User: How can a helical binder cover a largely greasy, aromatic surface while satisfying the polar groups scattered across it? My target is a DUF4345 domain-containing protein from Flavobacteriaceae.

Target sequence: MTKYNIHLWISIPIVFSAGLSYGFYPNSFLEIQPETLDESNFNKAIMGLYFGFVTLWTFGVFMKSFYKPALISHVCFMLPMALGRLLSIILDGVPSDLYIYGTIGELALGVYGIWVLKSIASQ

Starting 65-residue minibinder: MDDILDELYDDDDEEEQKKGVKSLLRAQKKAIVEIADKASKNGDLAIAAMAEFYVSQFDFLEDLL

The two are predicted to dock like this:
């Protein structure tokens, strides 16, 4: 674990836990208990999506051939997610603390990921 | 990039790299197995079936390695 993959290592347990929460325990930590079948489908789709990215980053922190795919996918996960949350803050209002910290964390990890990508491109 | 990759990875030890992946996948699977066991004990058959589906996905990934 070095400064070039620590953001992947931090993200793996956090995003895995978030995926579990969406699919299995949406009310406990996320306070988003689905009320309709469509909402339930959406939450489980998000869980599947999160597990997919966690899997790719898991391969990336151990396998050399998956490093760059993991780096790129991590930026593509974190930054658009954070921008979507910022859009919601502007249009819908300020969410609870969990989602504010989530937005900040995603921005920080995504910007860090850009720095790493620039670092390996300059080599 | 080669300098960074040399810091992160053993160049020719793909089997050691795969062991790391398998270890972390098994830890992730274990968390889901625990959810499946609790759901079964509580009679939550839909949640248990969903957890078993994801257990099979982790097994599939491990078999690819």
């Amino acid at each position: 674990m070095t400064k070039y993959n620590i953001h992947l290592w931090i993200s793996i347990p956090i995003v895995f836990s978030a995926g579990l929460s969406y699919g299995f325990y949406p009310n406990s930590f996320l306070e988003i208990q689905p009320e309709t079948l469509d909402e339930s489908n959406f939450n489980k789709a998000i869980m599947g999506l999160y597990f997919g990215f966690v899997t790719l980053w898991t391969f990336g922190v151990f396998m050399k051939s998956f490093y760059k795919p993991a780096l790129i996918s991590h930026v593509c996960f974190m930054l658009p997610m954070a921008l979507g949350r910022l859009l919601s803050i502007i249009l819908d209002g300020v969410p609870s603390d969990l989602y504010i910290y989530g937005t900040i964390g995603e921005l920080a990890l995504g910007v860090y990921g850009i720095w790493v990508l620039k670092s390996i491109a300059s080599q | 990039m080669d300098d960074i990759l040399d810091e992160l990875y053993d160049d020719d030890d793909e089997e050691e790299q795969k062991k790391g992946v398998k270890s972390l996948l098994r830890a992730q699977k274990k968390a889901i197995v625990e959810i499946a066991d609790k759901a079964s004990k509580n009679g939550d058959l839909a949640i248990a079936a969903m957890a078993e589906f994801y257990v099979s996905q982790f097994d599939f990934l491990e078999d690819l390695l």

Expert: It needs nonpolar side chains that fit and partners for any polar groups it buries. Every structure here, and every gain, loss or tie, is computed rather than measured. Each candidate is compared with the reference, the best design so far. Residues are the binder's unless assigned to the target.

User: Does the p.Ile4Thr/p.Tyr9Ile candidate still hold onto the target as well as before?

Expert: No, it is predicted to hold on less well. In the reference, Ile4 in helix 1 rests against target Tyr4, Ile120 and Gln123, while loop residue Tyr9 hydrogen-bonds to the backbone of target Gly60. Threonine offers less nonpolar surface and isoleucine lacks a hydroxyl, but the candidate's placement is too uncertain to confirm either explanation.

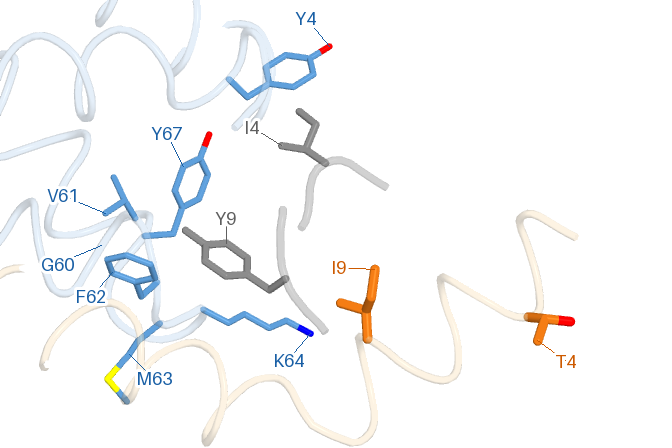
The p.Ile4Thr/p.Tyr9Ile candidate laid onto the earlier pose near target Tyr4, Gly60 and Tyr67, with old side chains gray, new ones orange and target residues blue. Each close-up shows one of several predicted models, with close polar atoms joined by dashes; some don't hold up in repeat predictions, and the text doesn't count them.

User: Will the target be bound less tightly after p.Met1Ser/p.Leu5Tyr?

Expert: No, more tightly in the prediction, and this becomes the reference. Ser1 meets target Gln123 instead of Lys68 and Ile120. Tyr5 keeps leucine's contacts with target Lys64 and Tyr67, perhaps covering them better with its ring, though neither replacement is tested alone.

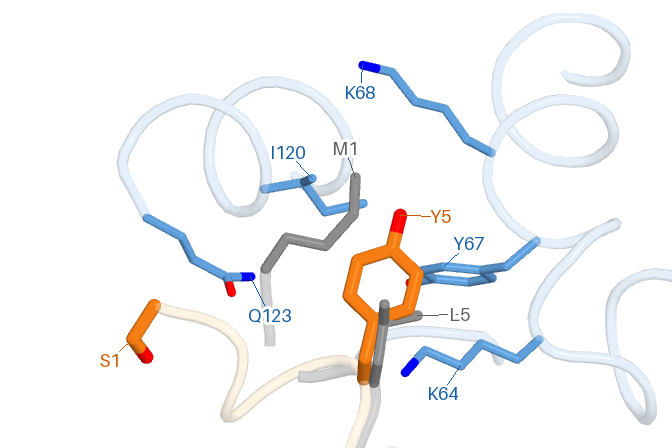
Replacements p.Met1Ser/p.Leu5Tyr beside target Lys64, Tyr67 and Gln123.

User: Where does p.Met50Leu stand relative to the reference?

Expert: About level in predicted binding, so methionine stays. Both side chains at this helix 3 position touch target Phe24, Lys44 and Met47, consistent with their similar size and nonpolar character.

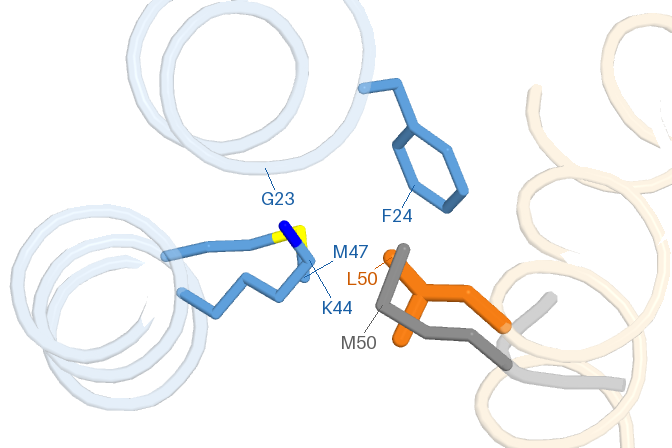
Replacement p.Met50Leu beside target Phe24, Lys44 and Met47.

User: Categorise p.Gly20Tyr: affinity-enhancing, affinity-reducing or affinity-neutral.

Expert: Strongly affinity-reducing, as computed. Gly20 in helix 2 only grazes target Phe62. There may be no room for a ring there, although the candidate has no reliable pose to show it.

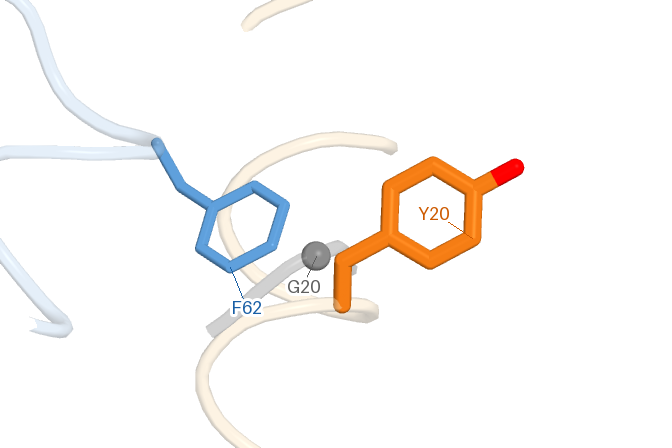
Replacement p.Gly20Tyr beside target Phe62.

User: Does p.Tyr9Trp/p.Val21Met/p.Phe58Asn outperform the reference at binding?

Expert: No, it is predicted to underperform by far. In the reference, Tyr9 and Val21 both lie against target Phe62 and Met63, and Phe58 brushes target Phe16. Larger residues at 9 and 21 might crowd their shared patch, but the new arrangement is uncertain and no single replacement can be blamed.

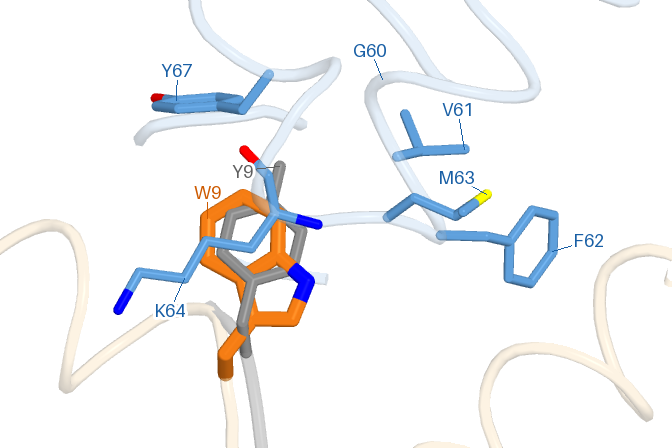
Replacement p.Tyr9Trp beside target Gly60, Phe62, Met63 and Tyr67.

User: Does p.Met50Gln hold onto the target as well as before?

Expert: Yes, and even better by prediction, making it the reference. Gln50 has methionine's neighbours, target Phe24, Lys44 and Met47. An amide may suit the nearby lysine, but the unchanged contacts do not explain the gain.

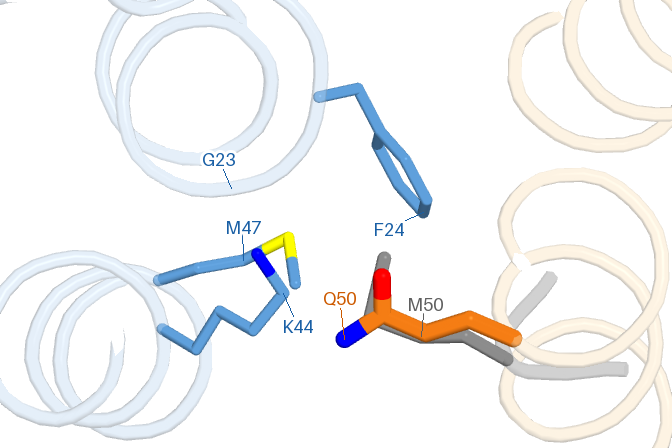
Replacement p.Met50Gln beside target Phe24, Lys44 and Met47.

User: Is the target bound less tightly after p.Leu8Ile/p.Val21Ala/p.Tyr54Phe?

Expert: No, more tightly as modelled, and all three carry forward. Ile8 retains target Thr2, Tyr4, Asn5 and Tyr67, while the smaller Ala21 gives up target Phe59. Phe54 adds target Gly48 to Met47 and Phe51. Shedding a hydroxyl could suit that nonpolar patch, though the contributions cannot be separated.

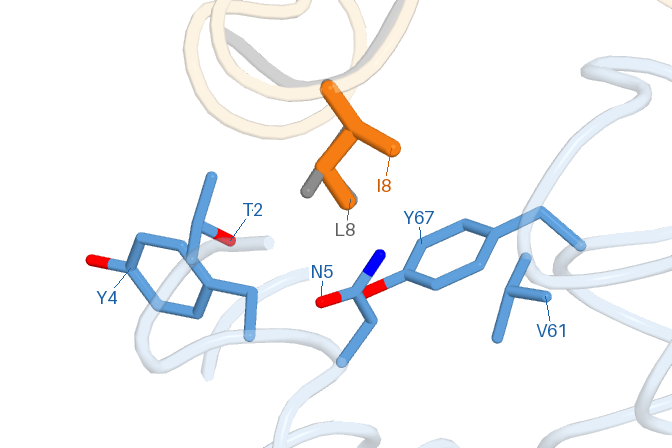
Replacement p.Leu8Ile among target Thr2, Tyr4, Asn5 and Tyr67.

User: Where does p.Ile4Glu/p.Ile8Leu stand?

Expert: Far behind the reference in predicted binding. Ile4 nestles among target Tyr4, Tyr67, Ser119, Ile120 and Gln123, whereas Glu4 merely skims the last. Leu8 keeps only target Tyr67. Since earlier references accommodate Leu8, the charge at position 4 is the likelier cause.

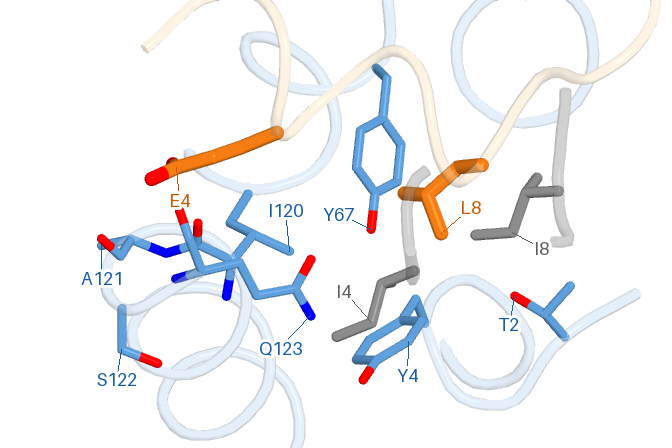
Replacements p.Ile4Glu/p.Ile8Leu near target Tyr4, Tyr67 and Gln123, with the old binder laid onto the new pose.

User: How would you categorise p.Ser1Met/p.Ile8Phe/p.Gln28Asn?

Expert: As sharply affinity-reducing in the prediction. Position 1 stays peripheral, and Phe8 loses target Tyr4. In helix 2, Asn28 keeps target Phe16 but lacks glutamine's hydrogen bond to target Thr58, plausibly because it is one carbon shorter. Either loss could matter.

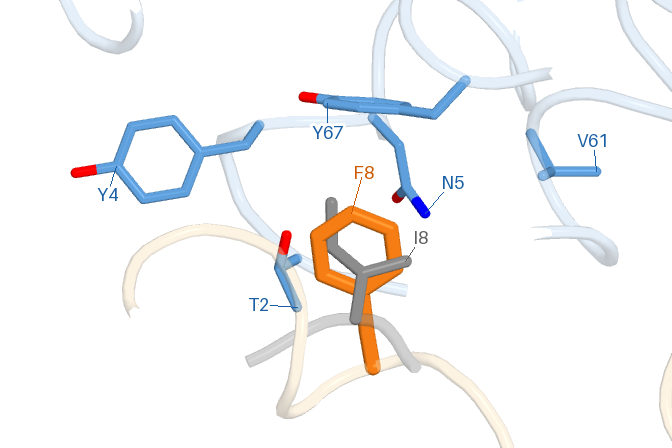
Replacement p.Ile8Phe beside target Thr2, Tyr4, Asn5 and Tyr67.

User: Does p.Leu61Asp outperform the reference?

Expert: No, it is expected to underperform. Asp61 in helix 3 preserves leucine's contact with target Thr55 and even adds a hydrogen bond to it. That bond may not repay the cost of stripping water from a carboxylate.

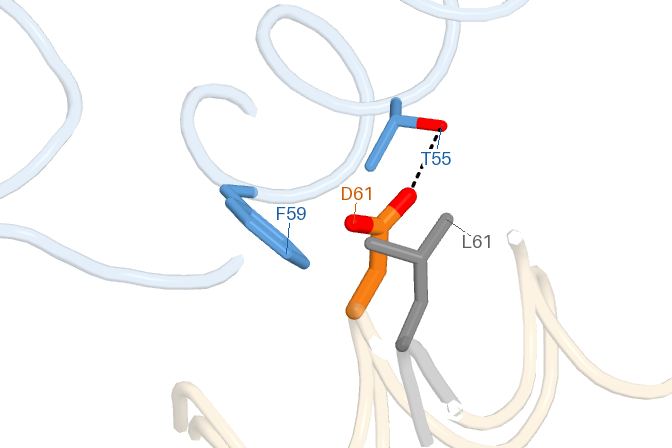
Replacement p.Leu61Asp beside target Thr55 and Phe59.

User: Does p.Ile32Asp hold on as well as the reference?

Expert: No, its modelled hold is weaker. Ile32 in helix 2 presses against target Phe16 and Phe51, which Asp32 scarcely reaches. A short, charged side chain seems a poor match for these rings.

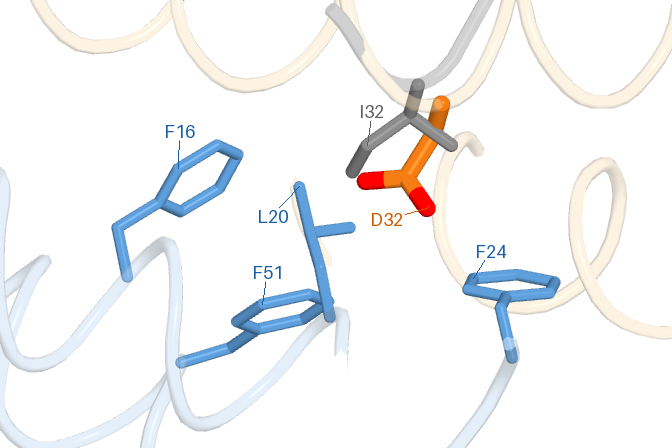
Replacement p.Ile32Asp among target Phe16, Leu20, Phe24 and Phe51.

User: Will binding be less tight after p.Ile4Phe/p.Asp11Trp/p.Leu65Ile?

Expert: Yes, less tight by prediction. In the loops, Trp11 gains target Phe62 and Ile65 adds target Phe66. However, Phe4 loses target Tyr67 and Ser119, and nearby Glu7 and Ile8 also shed contacts. Poorer seating of helix 1 may outweigh the additions.

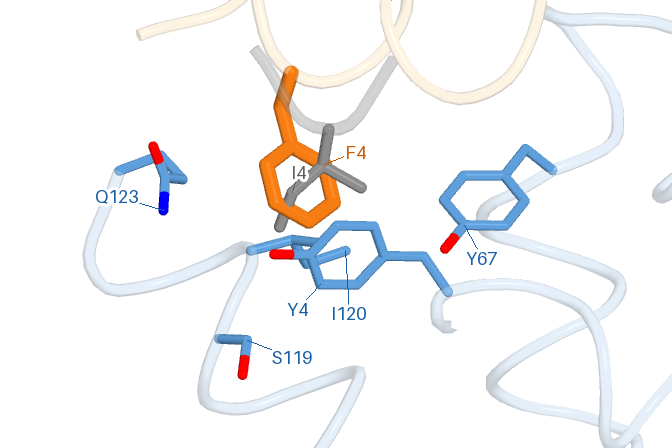
Replacement p.Ile4Phe beside target Tyr4, Tyr67, Ser119 and Ile120.

User: Where does p.Gln50Leu/p.Gln57Tyr stand?

Expert: Ahead in predicted binding, so it becomes the reference. Gln50, by now hydrogen-bonded to target Lys44, gives way to a leucine lying against target Phe24, Lys44 and Met47. Tyr57 hydrogen-bonds to target Thr55, where Gln57 has no lasting contact. Because leucine earlier only ties methionine while glutamine beats it, Tyr57 may supply the gain, but it is never tested alone.

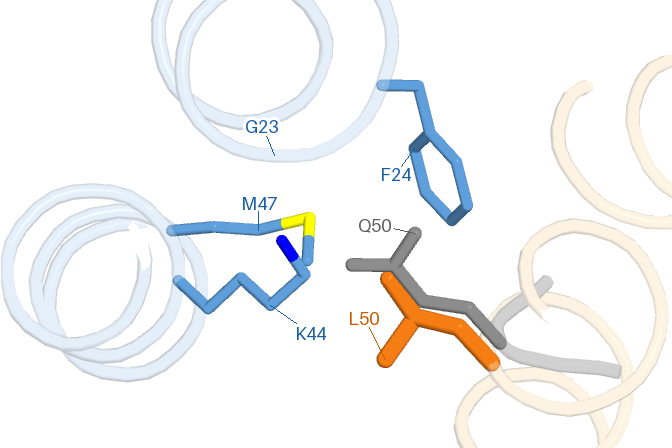
Replacement p.Gln50Leu beside target Phe24, Lys44 and Met47.

User: Categorise p.Leu50Ile/p.Tyr57Phe by its effect on affinity.

Expert: Affinity-reducing, as computed. Ile50, branching closer to the backbone, keeps only target Phe24. Phe57 lacks the hydroxyl that bonds to target Thr55. Both changes could contribute.

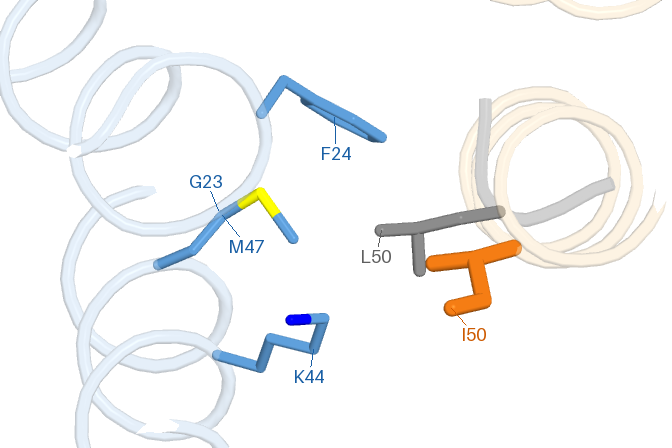
Replacement p.Leu50Ile beside target Phe24, Lys44 and Met47.

User: Does p.Lys18Ala/p.Leu50Lys outperform the reference?

Expert: No, it underperforms in the prediction. Ala18 in helix 2 sits more snugly against target Met63. Lys50 hydrogen-bonds to the backbone of target Gly23, but loses target Met47 and brings a positive charge near target Lys44, suggesting repulsion.

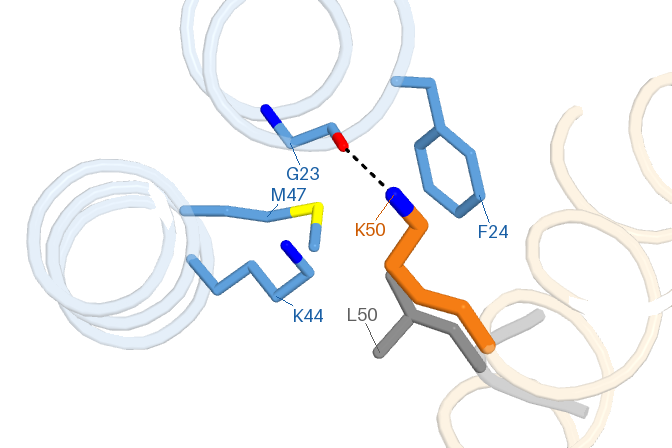
Replacement p.Leu50Lys beside target Gly23, Phe24 and Lys44.

User: Does p.Ile4His/p.Leu24Met still hold on as well?

Expert: No, less well as modelled. His4 hydrogen-bonds to target Gln123 but loses target Tyr67 and Ser119, as Phe4 does. In helix 2, Met24 trades target Ile12 for Trp9. A ring at position 4 may again unsettle helix 1, though Met24 could share responsibility.

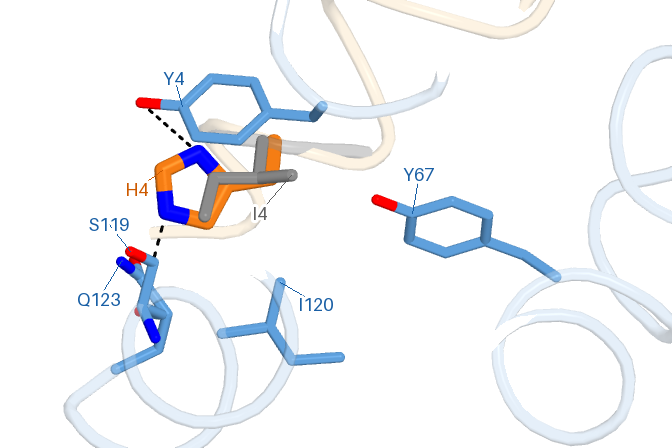
Replacement p.Ile4His beside target Tyr4, Tyr67 and Gln123.

User: Will the target be bound less tightly after p.Ile8Phe alone?

Expert: Yes, less tightly by prediction. Phe8 loses target Asn5, and Glu7 parts from target Thr2 and Tyr4. The ring may shift helix 1, at a cost that a new salt bridge from Asp6 to target Lys64 apparently cannot offset.

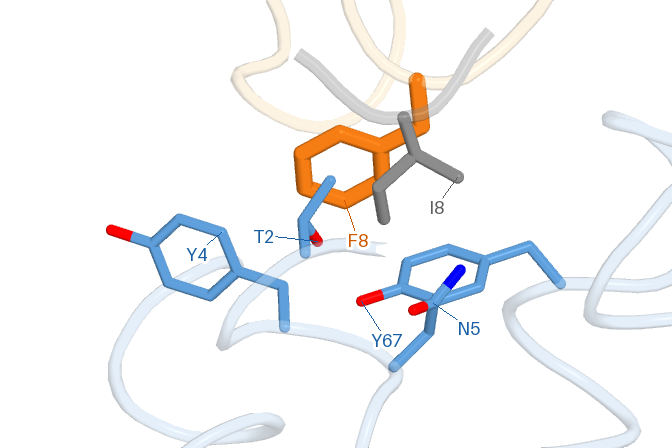
Replacement p.Ile8Phe among target Thr2, Tyr4, Asn5 and Tyr67.

User: Which design is best overall?

Expert: The one carrying p.Met1Ser/p.Leu5Tyr/p.Leu8Ile/p.Val21Ala/p.Met50Leu/p.Tyr54Phe/p.Gln57Tyr. It is predicted to bind far better than the start, with a confidently modelled interface.

Final sequence: SDDIYDEIYDDDDEEEQKKGAKSLLRAQKKAIVEIADKASKNGDLAIAALAEFFVSYFDFLEDLL

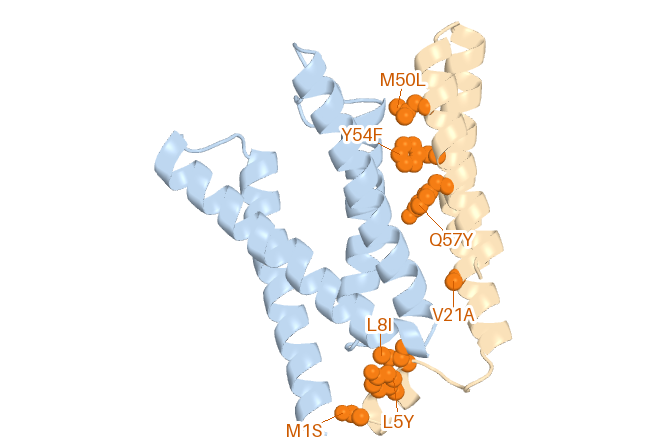
The final complex, with the target pale blue, the binder pale orange and side chains that differ from the start as orange spheres.

User: What does this target want from a binder?

Expert: The predictions favor closely fitted nonpolar side chains along all three helices. Ile4 and Ile8 cover the patch around target Tyr4 and Tyr67, with Tyr5 alongside. Small Ala21 and aliphatic Leu24 meet target Phe62, Ile32 spans target Phe16 and Phe51, and aromatic Phe54 covers target Met47 and Phe51. Position 50 accepts uncharged leucine, methionine or glutamine. Polar groups appear useful where they reach a partner: Tyr9 to the backbone of target Gly60, Gln28 to target Thr58, and Tyr57 to target Thr55.

Single replacements argue against rings at 8 and 20 and aspartate at 32 and 61. Combined ones caution, less firmly, against charge or rings at 4, replacing Tyr9, shortening Gln28, isoleucine or lysine at 50, and removing the Tyr57 hydroxyl. In these predictions, an added hydrogen bond or salt bridge does not reliably make up for a poorer nonpolar fit.